User: The target is prophage integrase IntA from Thiothrix winogradskyi.

Target sequence: MSLTDVQVRNVKPKDKDYKLSDGKGLFLLVKMNDSKLWRFNYHFQKKEKSLSVGAYSEVSLKMARQKRDEARRLLDEGKDPSLEKRLKKQLNARGRSQLS

Starting binder: MKEFLRSLSPEQLDRMHDLVHRVMSADDIEEAIAELAAEEGISADTIRFLYAFADAVIDQDGDSDEVYDYLMYLRNQ

Computed backbone of the complex, before any changes:
Amino acid sequence: MSLTDVQVRNVKPKDKDYKLSDGKGLFLLVKMNDSKLWRFNYHFQKKEKSLSVGAYSEVSLKMARQKRDEARRLLDEGKDPSLEKRLKKQLNARGRSQLS
Amino acid sequence: MKEFLRSLSPEQLDRMHDLVHRVMSADDIEEAIAELAAEEGISADTIRFLYAFADAVIDQDGDSDEVYDYLMYLRNQ
């Protein structure tokens, strides 16, 4: 079942955290404190893994889907999307703040 | 909580990490916490705390591997 922009915009907090699925491992986690967070759940090498995609509304449904689709392409290549994201962040951090 | 983590072998920490991710993957989080507490003989409050910690790590632009790293860090404090 796929989400719509209207559904995402109109979600409200409940008395517990809950999920709204967009399919293919992407869901919106709606927190009791009204935080709305995109996450991607997947399996890699027989382990269940979870990856932050970002916060709504900074990350739109369209952007979240793009990030999910990128992660799934990496999985198809046998790569772990979480590791690839961490390596990219580490390389960027080293390239910009390398100590002498 | 630090005392609990300090008591774990590396293998037990890895098991706790896996259990937390089973909670994170469940459709109903509170139901999963209760089921895993009964299954593993660990208090529901302990599992809930570990879940909340992992949840907070991922909320800070994190992932499952970073959860493991932070649990190990706390264990070694």

All structures and binding changes here are computed by a model, not measured. Would S25->H make a stronger or a weaker candidate for binding?

Model: Stronger, the prediction says. In binder helix 2, S25 hydrogen-bonds to target E48. The larger histidine rests against target N41, Y42 and E48 and hydrogen-bonds to the backbone of K49. That reach probably outweighs a lost salt bridge between binder D28 and target K16. This becomes the current lead.

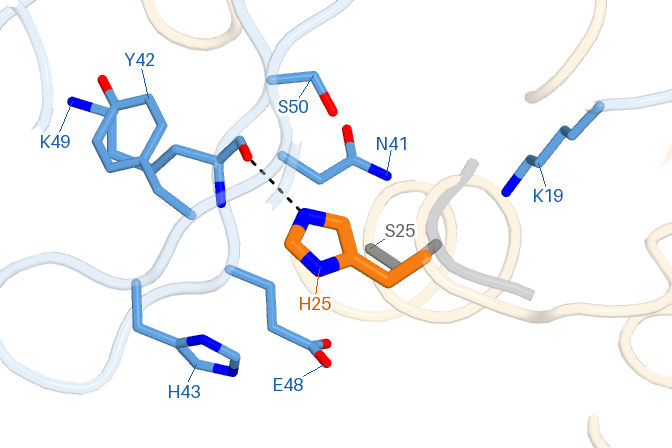
S25->H near target N41, Y42, E48 and K49, with the old side chain gray, the new one orange and target residues blue. Dashes in these pictures mark polar contacts in a single prediction; the text goes by what most predictions agree on, which may be fewer bonds.

User: How does H21->M + I58->L compare with the current lead?

Model: It is predicted to bind more tightly, so both mutations are kept. In helix 2, M21 retains histidine's contact with target E48 but not K49. In helix 4, I58 touches target R39 and S52, while leucine also reaches S50 and L51. Its branching may fit that strand better, though neither mutation is tested alone.

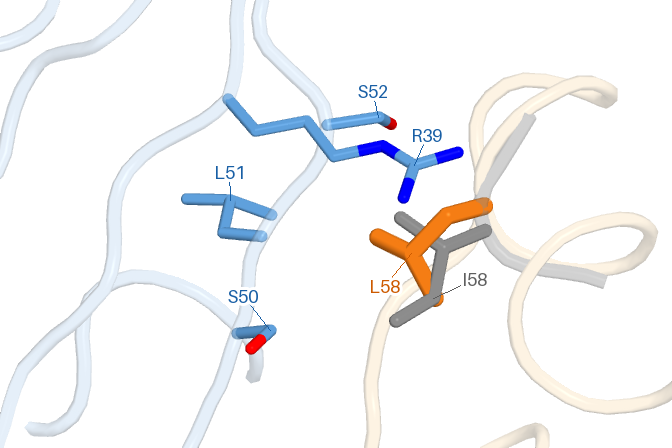
I58->L beside target R39, S50, L51 and S52.

User: If H25->R + S64->Q were the only difference, would binding stay the same?

Model: No, predicted binding falls sharply, and no reliable pose emerges. In the current lead, H25 nestles against target N41 and Y42, and S64 in helix 5 bonds to the backbone of target S50. Longer side chains may not fit these spots.

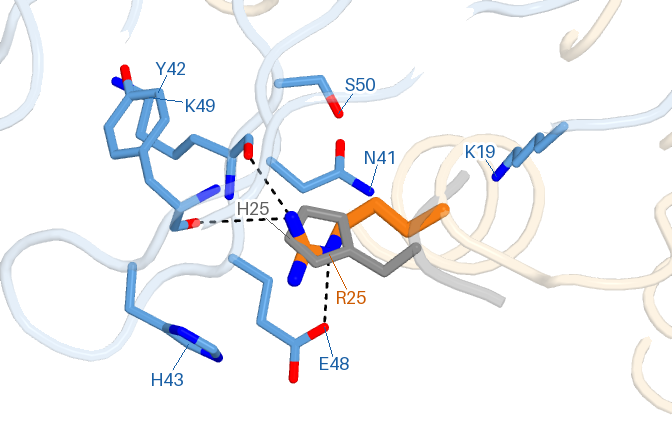
H25->R near target N41, Y42 and E48.

User: Is V23->I + D55->Q + D59->P + D63->N a stronger or a weaker candidate?

Model: Far weaker in the model, which cannot place it confidently. V23 in helix 2 only grazes target K19, but D55 and D59 in helix 4 form salt bridges with target K31 and R39, as loop residue D63 does with target R86. Removing those charges is probably costly, and proline may also distort the helix.

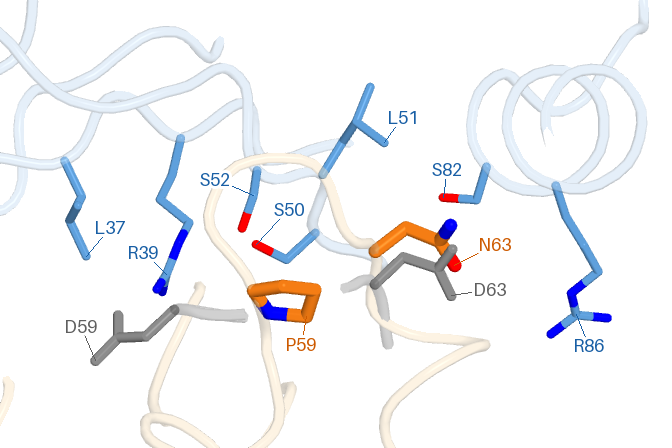
D63->N and D59->P with target L37, R39, S82 and R86.

User: Describe how R6->A + S9->T + M21->H + H25->D binds.

Model: Much more weakly than the current lead, by prediction. Binder positions 6 and 9, in helix 1 and the next loop, make no lasting contact, and H21 regains target K49. D25 hydrogen-bonds to target K19 and N41 but gives up the ring's packing and brings a negative charge near E48, a likely repulsion.

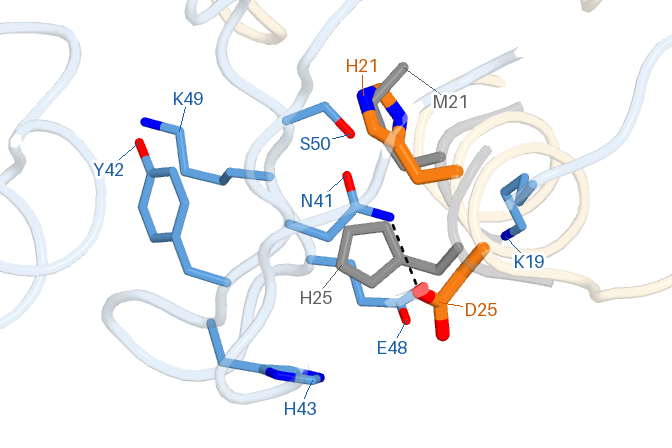
H25->D and M21->H near target N41, E48 and K49.

User: Would binding be unchanged with A26->G + D55->S?

Model: No, it is expected to drop steeply. Binder loop position 26 loses its backbone hydrogen bond to target K19. S55 offers only a hydrogen bond to target K31, where aspartate paired with K31 and R39. The binder shifts, suggesting that these contacts help hold it in place.

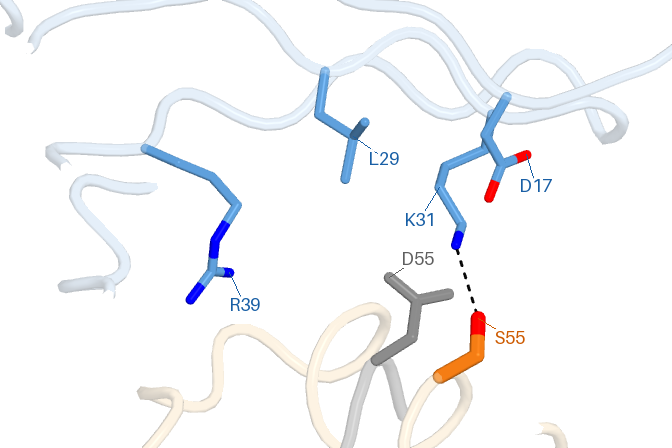
D55->S with target D17, L29, K31 and R39.

User: Would D28->E + I29->D + D63->L + S64->M be stronger or weaker?

Model: Much weaker, according to the model, with no trustworthy pose to explain why. In the current lead, loop residue D28 pairs with target K16, and I29 in helix 3 brushes target K19. Losing D63's salt bridge to target R86, or crowding target S50 with methionine, could be responsible.

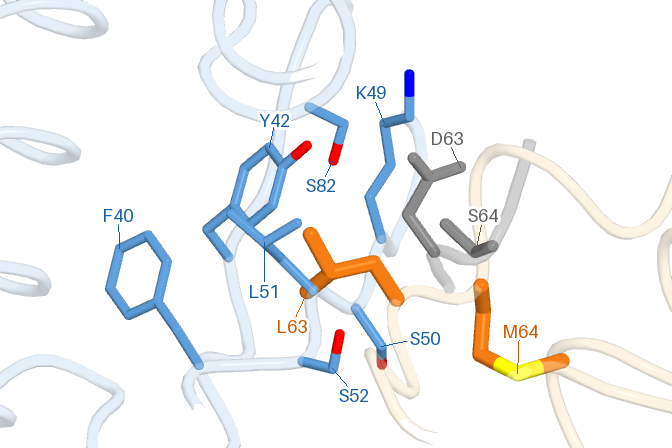
S64->M and D63->L overlaid on the earlier design's pose, near target K49, S50, L51 and S82.

User: How does E30->D + A52->D compare?

Model: Its predicted binding is about the same, so the current lead stays. In helix 3, position 30 goes from no lasting contact to grazing target K16. Binder position 52, in helix 4, stays off the interface.

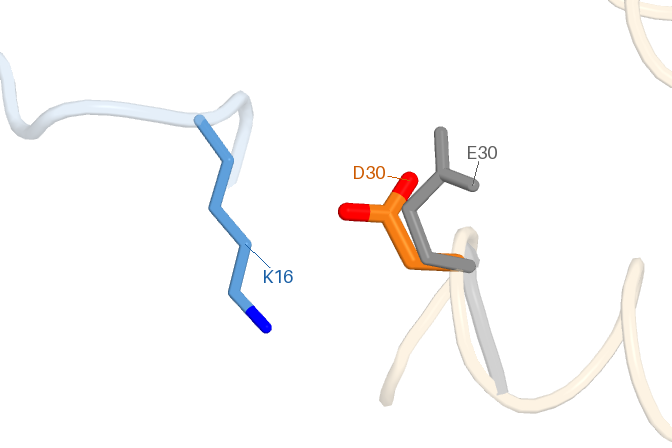
E30->D near target K16.

User: With F4->Y alone, would binding remain the same?

Model: Yes, roughly, in the prediction. Neither ring at this helix 1 position engages the target, and the mutation is not kept.

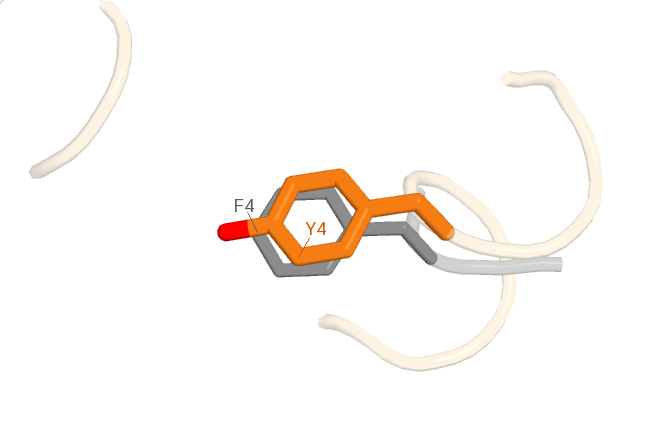
F4->Y, with no target residue close enough to draw.

User: Is D18->S + D28->N + G62->I + D63->L a stronger or a weaker candidate?

Model: Far weaker, as modelled. Binder D18 in helix 2 and loop residues D28 and D63 lose their salt bridges to target K47, K16 and R86, respectively. Loop residue G62 pairs backbone to backbone with target S52, whereas isoleucine merely grazes R86. Binder L58 also loses target S50 through S52, so the loop may need glycine to lie along that strand.

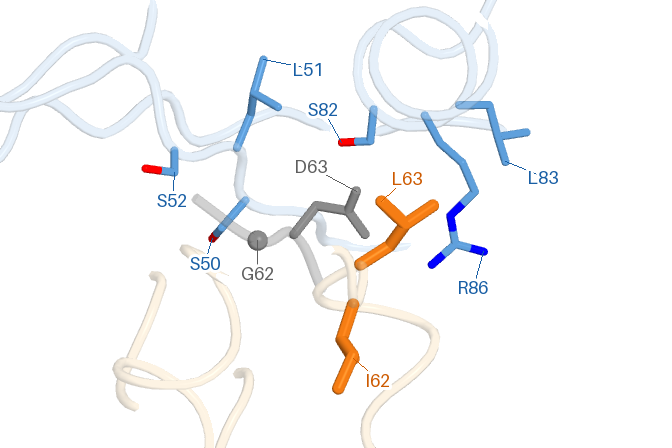
D63->L and G62->I near target S52, S82 and R86.

User: Describe the binding of R22->F + V23->Y + A26->S + E66->F.

Model: It is computed to be much weaker. In helix 2, F22 leans on target E48, which arginine only skimmed, and in helix 5, F66 touches target R86 as glutamate did. However, Y23 loses a faint contact with target K19, S26 loses the backbone bond to it, and binder M24 and H25 let go of target N41 and Y42, respectively. The end of helix 2 may be unseated.

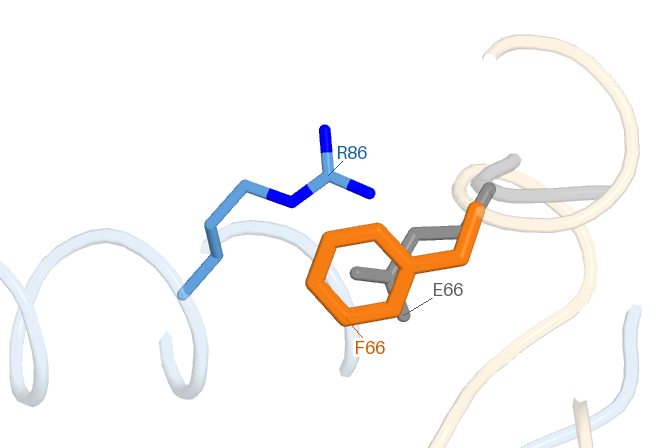
E66->F beside target R86.

User: Would K2->V + S7->T leave binding as it is?

Model: Yes, it is expected to be about equal. Both positions lie in helix 1, without lasting target contact before or after. The current lead stays.

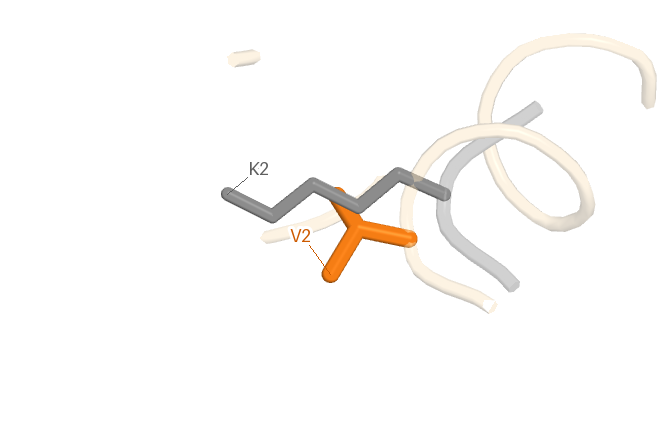
K2->V, with no target residue near enough to show.

User: Would D28->Y + L36->V + E39->K + A52->D be stronger or weaker?

Model: Stronger, by prediction, and it becomes the current lead. Y28 gives up the salt bridge to target K16, against which binder E30 now rests. Binder positions 36 and 39 in helix 3 and 52 in helix 4 remain off the interface. The contacts do not clearly explain the gain.

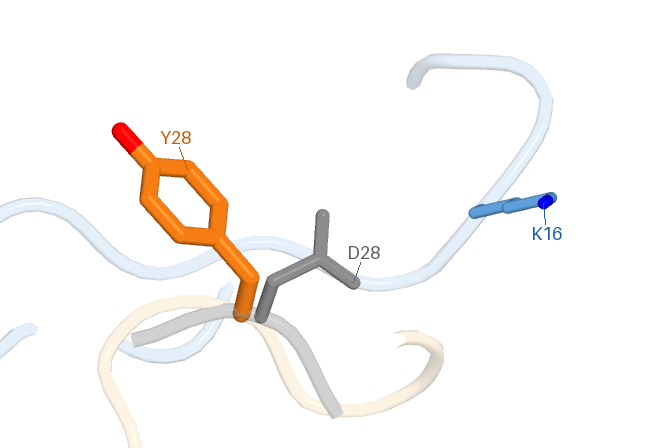
D28->Y near target K16.

User: How does H25->N + E30->W + L58->F + S64->E compare with that lead?

Model: Predicted binding is far weaker. W30 adds contact with target D17 and F58 retains leucine's packing, but N25 no longer reaches target Y42. E64 gains a salt bridge to target K49 while losing the bonds to S50's backbone and approaching the acidic D80. Binder positions 25 and 64 are plausible causes, though neither is isolated.

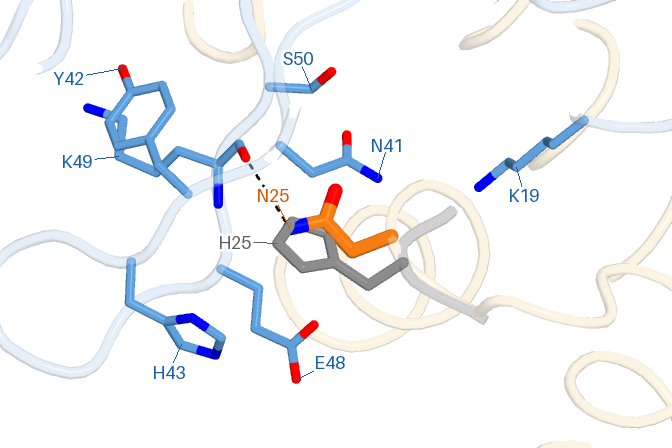
H25->N near target N41, Y42, E48 and K49.

User: If only M24->R + E30->L changed, would binding hold steady?

Model: No, modelled binding drops greatly, and the pose is uncertain. In the current lead, the backbone of M24 in helix 2 bonds to target K19 and N41, and E30 touches target K16. Adding a positive charge and removing a negative one may suit this lysine-rich surface poorly.

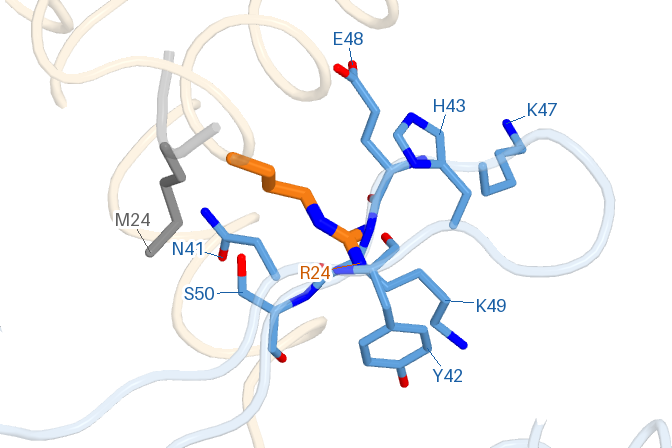
M24->R overlaid on the earlier design's pose, near target N41, K47, K49 and S50.

User: Is M24->F + D27->F + I29->F + E30->S a stronger or a weaker candidate?

Model: Weaker, the model indicates. F24 keeps its backbone bonds and adds target S50, loop position 27 still skims target K19, and F29 extends from target K19 to D17 and L29. S30 loses target K16, which may matter, but the contacts alone do not account for the decline.

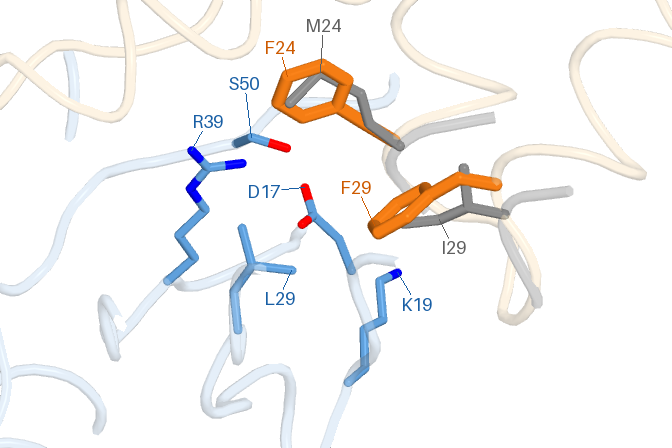
M24->F and I29->F with target D17, K19, L29 and S50.

User: Which design is best overall, and what does this target want?

Model: The best carries S25->H, H21->M + I58->L, and D28->Y + L36->V + E39->K + A52->D. It is predicted to bind far better than the start, with a confidently modelled interface.

Final sequence: MKEFLRSLSPEQLDRMHDLVMRVMHADYIEEAIAEVAAKEGISADTIRFLYDFADAVLDQDGDSDEVYDYLMYLRNQ

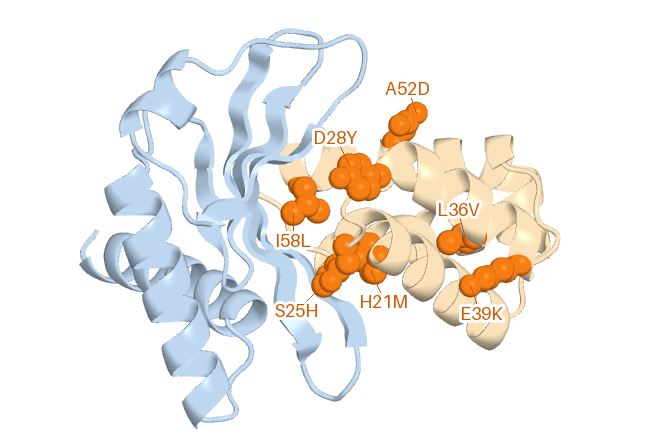
The final complex, with the target pale blue, the binder pale orange and side chains that differ from the start as orange spheres.

The predictions favor acidic binder residues facing the target's basic ones: D14 and D18 for target K47, D55 and D59 for K31 and R39, D61 for K85, and D63 and D65 for R86. They also favor a close fit along the target's strands, with binder H25 against target N41, Y42 and E48, and binder L58 against target R39 and S50 through S52. Small residues at binder G62 and S64 pair with the target backbone, while the backbones of binder M24 and A26 hold target K19.

The predictions disfavor variants that strip the central aspartates, enlarge binder positions 62 or 64, replace A26, or put a charge at 24 or 25. These mutations all come in combinations, so their individual costs are inferred. The helix 1 mutations tested apart from interface changes make little difference, and extra aromatic contact does not guarantee better predicted binding.